# Reshaping a nanobody's interface with arsenate reductase

The target is a bacterial arsenate reductase, an enzyme that converts arsenate to arsenite. The site considered here consists mostly of loops and helices, with several arginines among small hydrophobic patches.

Target sequence: MVTVYEKRTCTTCRQLSALLAERGVDAERVEYHVEGLREDELRELLRKAGLRPSQALRMREDGAGELAAAGDEEAIVAAMVARPELLQRPIVVNGDRAVLARPVERVLEIL

Starting nanobody sequence: QVQLQESGGGLVQAGGSLRLSCAASGNPLLFYYMGWYRQAPGKEREFVAAIYDDGSTIYADSVKGRFTISRDNAKNTVYLQMNSLKPEDTAVYYCASLNEDYWGQGTQVTVSS

Modelled complex:
Amino acid sequence: MVTVYEKRTCTTCRQLSALLAERGVDAERVEYHVEGLREDELRELLRKAGLRPSQALRMREDGAGELAAAGDEEAIVAAMVARPELLQRPIVVNGDRAVLARPVERVLEIL
Amino acid sequence: QVQLQESGGGLVQAGGSLRLSCAASGNPLLFYYMGWYRQAPGKEREFVAAIYDDGSTIYADSVKGRFTISRDNAKNTVYLQMNSLKPEDTAVYYCASLNEDYWGQGTQVTVSS
């Protein structure tokens, strides 16, 4: 069983759901934009994925460009905790491994 | 202001080769993860290959061993070398920034038997 950090209206998240179902992989789904993210949870997620906060920043969100330009990774973490929509999705966790599943086929690296 | 411009498509006989290029412009953080997709008539767009800023790659099973993705970070350009082409590779090929779902306009590849 894997854990998927997602937004259900996101096209990439729906494509990932289809891939996991096709492969018979059970998933626990976390709608982090509703449930929120604690800072320690976010840091662990990024560590497992091998991502700096700036690499996981959803650049389409208001204010994300300014955050990226400032070059302050700690400020990005704080912003994501305050506004979870700033975190790009879907992120899949399997034990101590994680990926940002873009493309969704990247999930195959950690199954 | 993100722009992705594909080039290198064309008509080629089965067994032949083509090299696609994708020139990207805009904020470099938008190009951490780049890829190629293709869409044949009447089919959904499908994943072909992807490359990360550290040079690591992933390929669809249907092209593994025949296609090679690479990048030139100095030119902000991604390449797709397509060898041993088959008629089923006929499609419009799209370059993409996978971080933010930016897409190029596509380049047609037609493989005749």

All structures and binding effects here are computed rather than measured, so they may be mistaken. Residues are numbered sequentially along each chain, without an antibody numbering scheme.

At the start, the nanobody's first binding loop, CDR1, lies against target Q55, M59 and A68. CDR2 and framework residue F47 cover target P103, E105 and R106. CDR3 reaches the target's R58–R60 loop, along with Q88, R102 and P103.

## CDR2 and CDR3 beside target R102–R106

The first variant combines I58L and N99L. Binder I58 rests against target E105, while binder N99 makes a backbone hydrogen bond to target Q88. With these replacements, the predicted association with the target seems to improve, and both are carried forward.

L58 touches target R106 as well as E105, and the L99 backbone bonds to target R102 as well as Q88. Leucine may seat each loop better, though this pair cannot show how the credit divides.

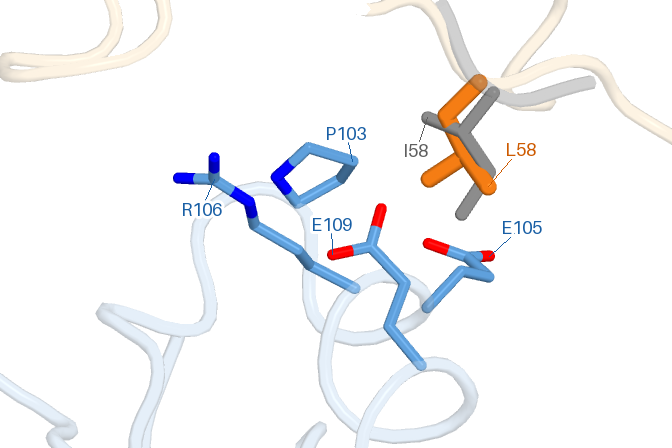
I58L near target P103, E105, R106 and E109, with the old side chain gray, the new one orange and target residues blue. In every panel, a dashed line is a polar contact in that particular model; a bond that most other predictions lack is treated as absent in the text.

Next come Y52T and L98E. Binder Y52 lies against target R106, and binder L98 only grazes target R102 and P103. Here's the takeaway for this pair: predicted binding deteriorates, so neither is kept.

E98 engages target R102 and P103 more fully, but T52 hardly reaches target R106. Binder Y33 also loses target L100, and binder D53 its hydrogen bond to target Q55. Those losses may outweigh any benefit of placing an acid beside an arginine.

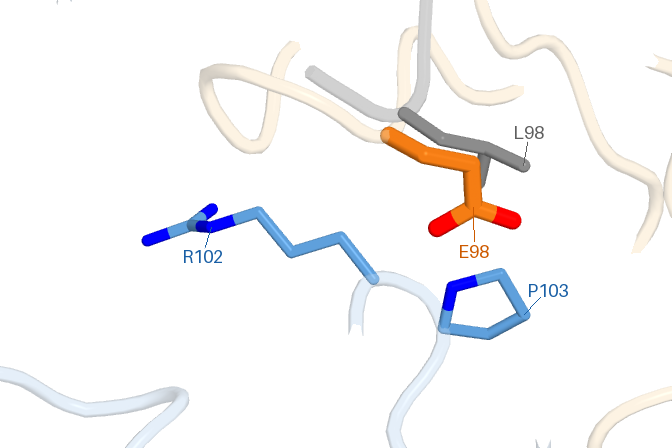
L98E beside target R102 and P103.

## CDR1 near target Q55 and M59

Y32R replaces a tyrosine that hydrogen-bonds to target R52 and leans on target Q55. In this variant, binding is expected to increase relative to the best design so far, and R32 is adopted.

The arginine stays against target Q55 and hydrogen-bonds to its backbone, plausibly because a long, flexible donor can reach the carbonyl. Elsewhere, binder Y33 bonds to target R106 and binder Y52 meets target P103, although the contacts of binder L29 with target A68 and binder D53 with target Q55 lapse.

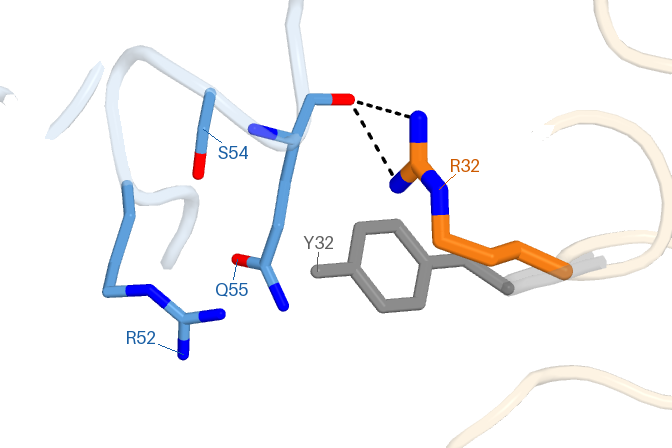
Y32R among target R52, S54 and Q55.

N27I changes an asparagine that just brushes target M59. Following this replacement, the modelled complex shows greatly impaired binding, and N27 stays.

I27 finds no lasting contact, binder L30 leaves target M59, and binder R32 loses its hold on target Q55. The asparagine probably helps shape CDR1, which would explain why it matters despite touching so little.

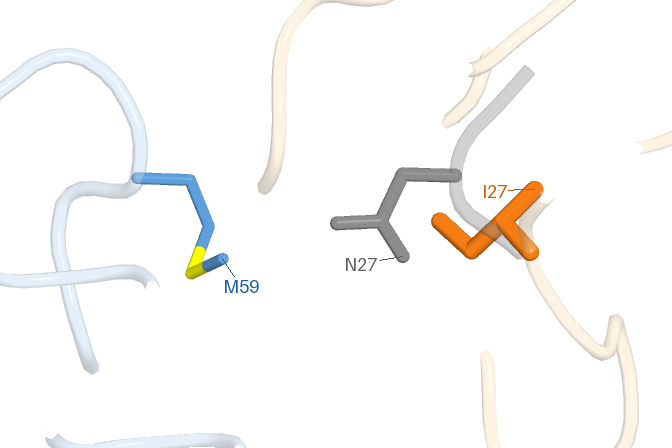
N27I near target M59.

## Around target L100–E105

L58I restores the starting residue where leucine touches target E105. Under this replacement, predicted affinity goes down, so L58 remains.

Isoleucine touches target E105 too, and the contacts do not explain the difference. Its branch close to the backbone may suit this position less well.

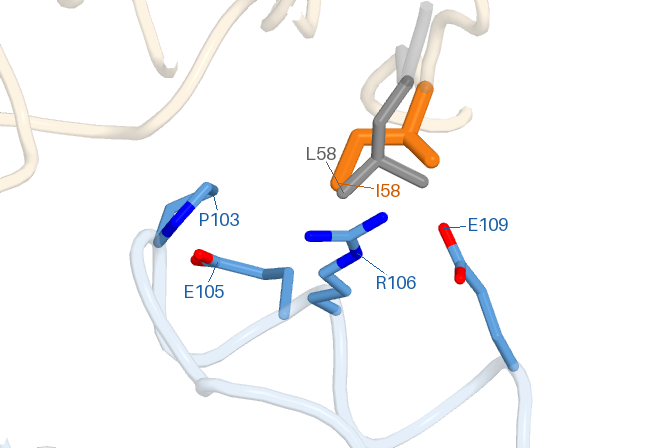
L58I beside target P103, E105, R106 and E109.

L99F enlarges a residue whose backbone bonds to target Q88 and R102. With phenylalanine here, the computed association seems to deteriorate, and L99 is retained.

F99 preserves those bonds and adds contact with target L100 and R102, while binder D53 regains target Q55. However, binder Y33, Y52 and E100 lose contacts with target R106, P103 and R60, respectively. The ring may make room for itself at its neighbors' expense.

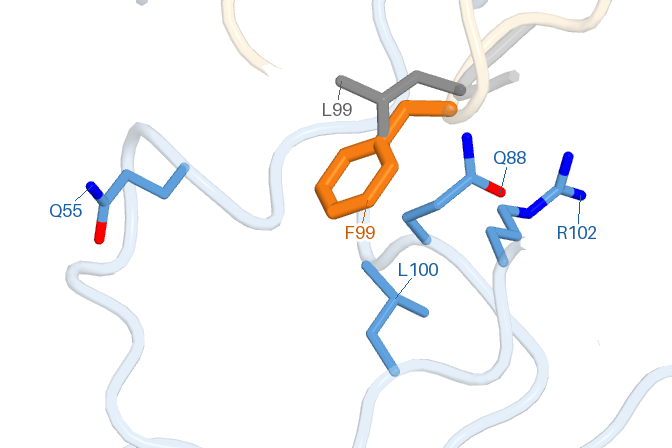
L99F among target Q55, Q88, L100 and R102.

R32N and L98Y arrive together. Binder R32 holds the backbone of target Q55, while binder L98 sits against target R102 and P103, with a backbone bond to that arginine. The takeaway is that modelled binding deteriorates, and the pair is dropped.

N32 scarcely reaches target Q55, although binder D53 bonds to it. Y98 keeps the packing without the backbone bond, and binder Y33 loses its bond to target R106. Asparagine may be too short, but its effect is not isolated.

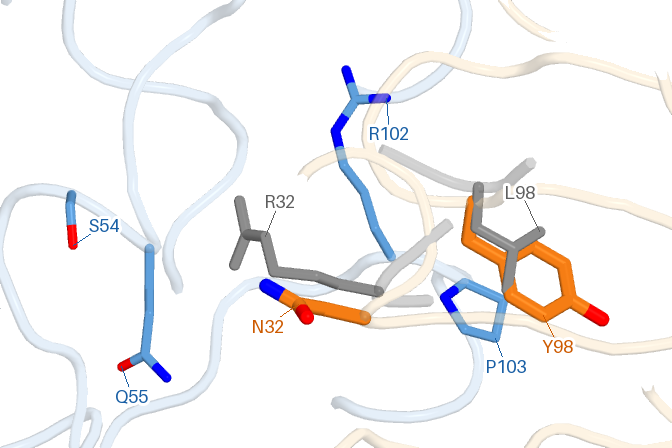
L98Y and R32N with target S54, Q55, R102 and P103.

## CDR1 and CDR3 at the target's M59 loop

R32Q is paired with E100V. Binder R32 engages target Q55; binder E100 lies along target R58–R60 and hydrogen-bonds to the target's Q88 and M59 backbone. Once both replacements are made, binding is expected to fall far below that of the best design so far. Neither is kept.

Q32 still bonds to target Q55. V100 touches target M59 and makes a backbone bond to target R60, but its side chain cannot hydrogen-bond. Binder L98 and L99 lose their backbone bonds to target R102, suggesting a wider loosening of CDR3.

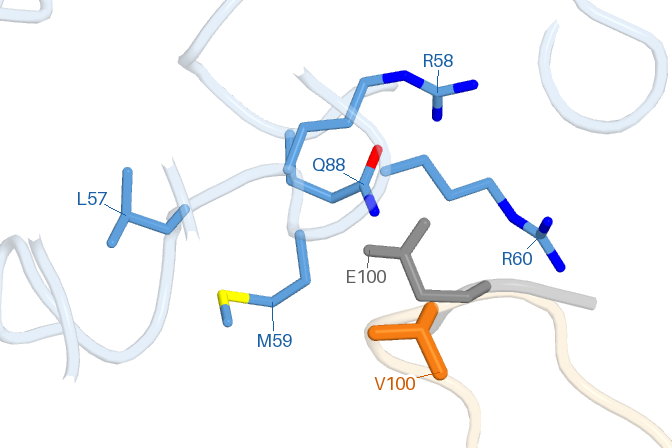
E100V beside target L57–R60 and Q88.

L30M and R32T alter the CDR1 residues that contact target M59 and Q55, respectively. Following these replacements, the complex shows impaired binding in the prediction, and both are set aside.

M30 touches target M59 as leucine does, whereas T32 has no stable partner. Binder L29 and D53 recover target A68 and Q55, but apparently cannot make up for the missing arginine contact.

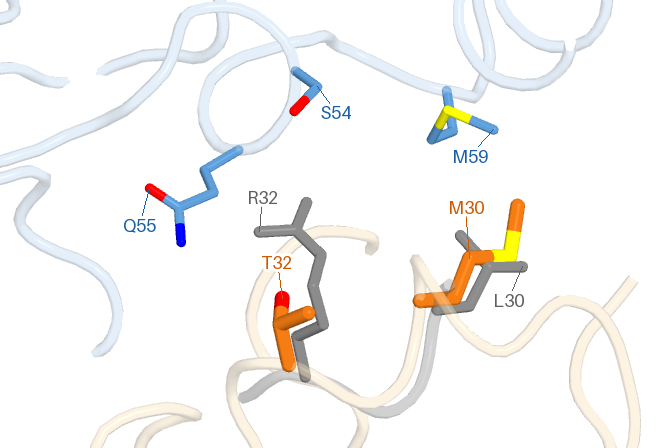
L30M and R32T near target S54, Q55 and M59.

Another variant joins L29I to E100V. Binder L29 skims target M59 and A68, and binder E100 bonds to the target's M59 backbone and Q88. Under this pair, computed affinity goes down sharply, so the design is unchanged.

I29 settles against target A68, but V100 again lacks glutamate's side-chain bonds, and binder L99 again loses its bond to target R102. Large setbacks with different partners point toward E100V as the likely cause.

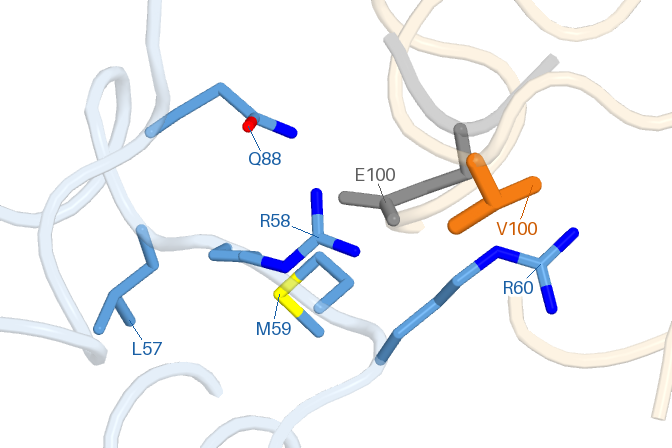
E100V with target R58, M59, R60 and Q88.

## The face around target R102 and P103

L58G and L98F shrink one leucine and enlarge another. Binder L58 touches target E105; binder L98 contacts target R102 and P103 and makes a backbone bond to the arginine. With these replacements, the predicted association seems to improve, and both join the best design so far.

G58 makes no sustained contact, and F98 keeps the packing but loses the backbone bond, so the contacts alone do not explain the gain. A flat ring may fit well against arginine and proline, or glycine may relieve strain in CDR2.

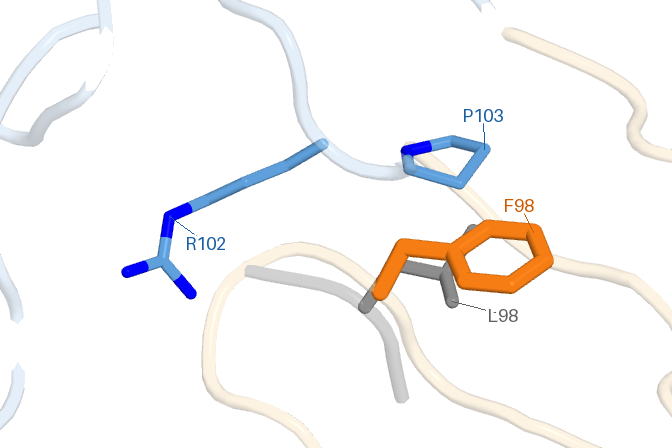
L98F beside target R102 and P103.

F98Y and D101E are both conservative replacements. Binder F98 lies on target R102 and P103, while binder D101 hydrogen-bonds to target T12 and forms a salt bridge with target R102. Here the takeaway is that predicted binding deteriorates, leaving F98 and D101 in place.

The same contacts persist and offer no explanation. The added hydroxyl or the longer acid may be harder to accommodate.

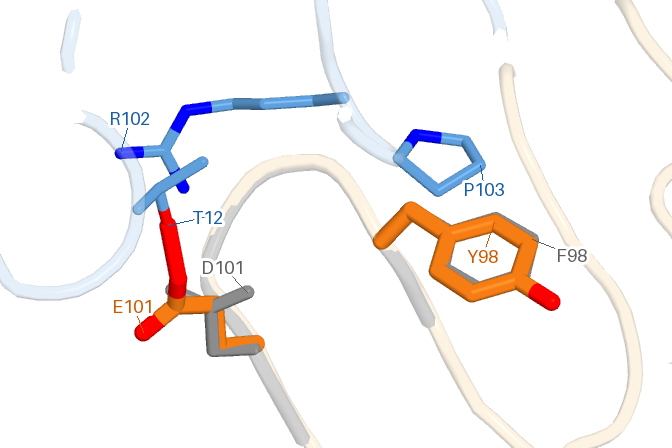
D101E and F98Y with target T12, R102 and P103.

Y33W comes with E100S. Binder Y33 touches target L100 and hydrogen-bonds to target R106. Binder E100 bonds to target M59 and Q88 and, in this design, forms a salt bridge with target R60. For this variant, binding is expected to decrease greatly relative to the best design so far, and it is discarded.

W33 spreads over target L100, R102 and R106 without tyrosine's hydrogen bond. S100 retains only a backbone bond to target R60, and binder L99 loses its bond to target R102. Short, neutral serine probably cannot do glutamate's work.

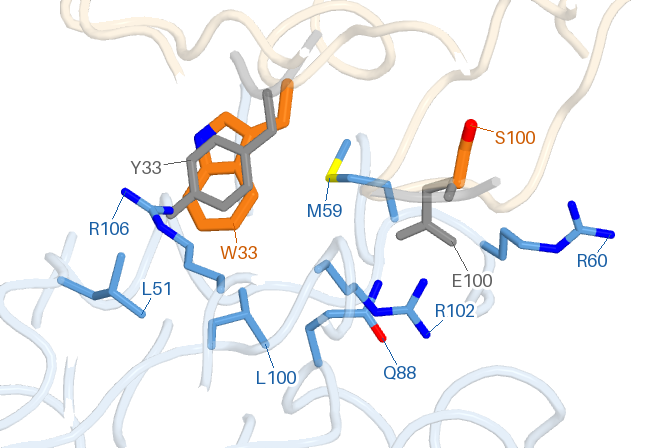
E100S and Y33W among target M59, R60, Q88, L100, R102 and R106.

## Across the binding loops

R32L and Y52E replace the binder arginine at target Q55 and the binder tyrosine covering target P103 and R106. Following these changes, the modelled complex shows severely impaired binding, and neither is adopted.

The nanobody docks differently: L32 grazes target R102, while E52 bonds to the target's M59 backbone and Q88. Those are the partners of binder E100 in the best design so far, which suggests that this spot attracts a carboxylate.

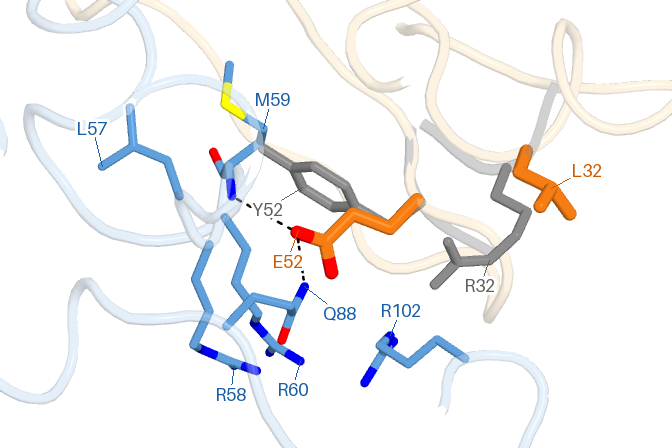
Y52E and R32L, with the old binder laid onto the new pose, near target L57–R60, Q88 and R102.

F98Y and L99N change adjacent CDR3 residues. Binder F98 covers target R102 and P103, and the binder's L99 backbone bonds to target Q88 and R102. Under these replacements, predicted affinity drops steeply, so both are rejected.

No reliable binding arrangement emerges, leaving no contacts to interpret. Both residues become more polar, which may disfavor burying this part of the loop.

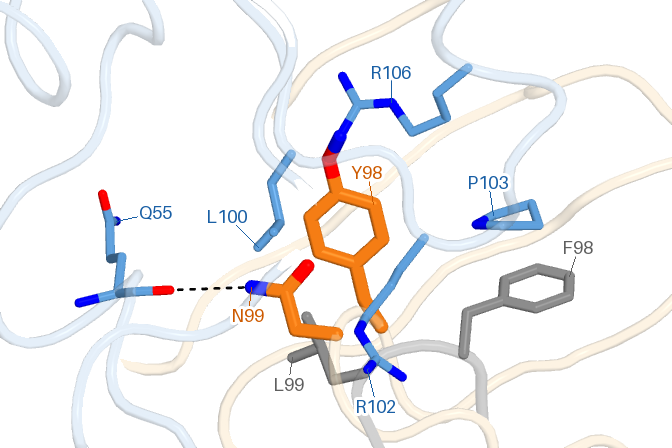
L99N and F98Y with target Q55, L100, R102, P103 and R106.

R32Y is combined with L99Q. Binder R32 bonds to the backbone of target Q55, and binder L99 uses its own backbone to hold target Q88 and R102. With this pair, the computed association seems to deteriorate greatly, and R32 and L99 stay.

The nanobody's placement is again uncertain. Earlier designs dock with Y32, so that reversal probably acts together with the polar residue at binder position 99 or with other intervening changes.

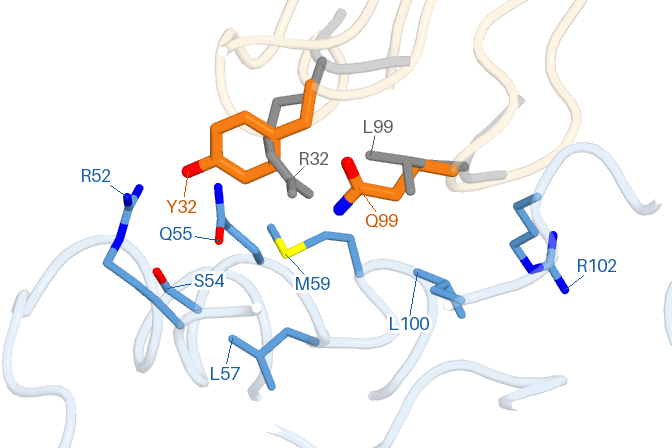
L99Q and R32Y near target R52, Q55, M59, L100 and R102.

Y52S and F98L replace binder rings that share target P103, with Y52 also touching target R106 and F98 target R102. The takeaway for this variant: expected binding deteriorates sharply, and it is not carried forward.

The complex is too uncertain to assign contacts. Since earlier designs dock with L98, losing Y52, or both rings at once, is the likelier cause.

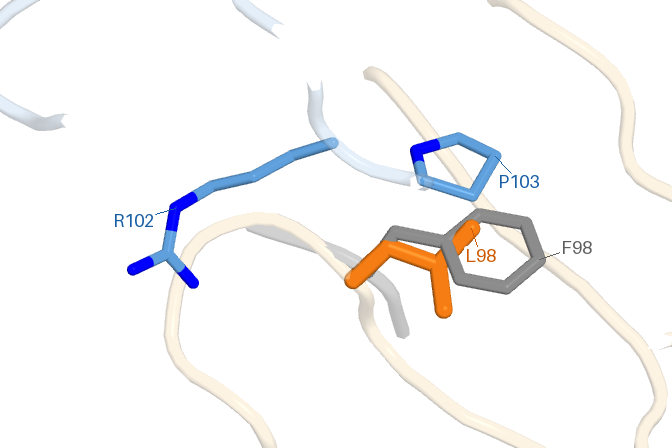
F98L beside target R102 and P103.

L30F and D53Y introduce rings where binder L30 rests on target M59 and binder D53 lightly meets target Q55. Once they are in place, binding is expected to fall well below that of the best design so far, a large loss, and neither is kept.

F30 still touches target M59, and Y53 remains marginal at target Q55. Binder L29 even gains contact with target M59, and binder F98 a backbone bond to target R102. These contacts do not account for the decline.

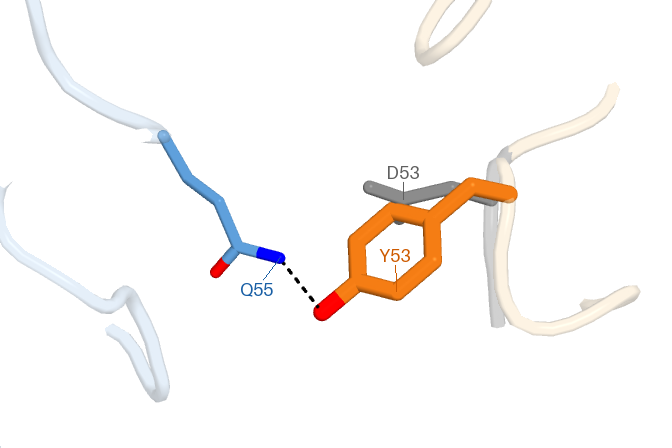
D53Y near target Q55.

## The whole interface

The best design overall carries Y32R, I58G, L98F and N99L relative to the start. It is predicted to bind far better than the starting nanobody, and its interface is modelled with confidence.

Final nanobody sequence: QVQLQESGGGLVQAGGSLRLSCAASGNPLLFRYMGWYRQAPGKEREFVAAIYDDGSTGYADSVKGRFTISRDNAKNTVYLQMNSLKPEDTAVYYCASFLEDYWGQGTQVTVSS

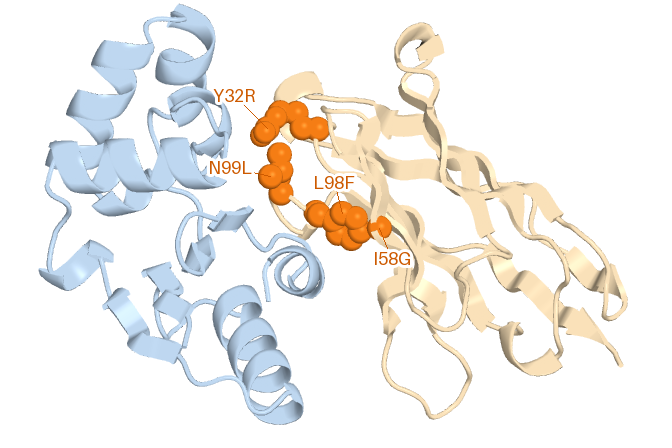
The whole final complex, with the target pale blue, the binder pale orange and the side chains that differ from the start as orange spheres.

The predictions favor a CDR3 with hydrophobic residues followed by acids. Binder F98 covers target R102 and P103, and L99 presents its backbone to target Q88 and R102. Binder E100 engages target M59, R60 and Q88, while D101 links target T12 and R102.

Around this core, they favor a long hydrogen-bond donor, arginine, at binder position 32 for the backbone of target Q55. Tyrosines at binder positions 33 and 52 offer broad surfaces to target L100, P103 and R106. Binder L30 adds hydrophobic contact with target M59, as F47 and A50 do with target P103. Binder position 58 can be glycine alongside F98, with no target contact needed.

The clearest things to avoid, each tested alone, are isoleucine at binder positions 27 and 58 and phenylalanine at 99. With less certainty, because the replacements come in pairs, the predictions also disfavor removing the binder's acid at 100 or ring at 52, placing polar side chains at 98 or 99, shortening R32, and adding rings at both 30 and 53.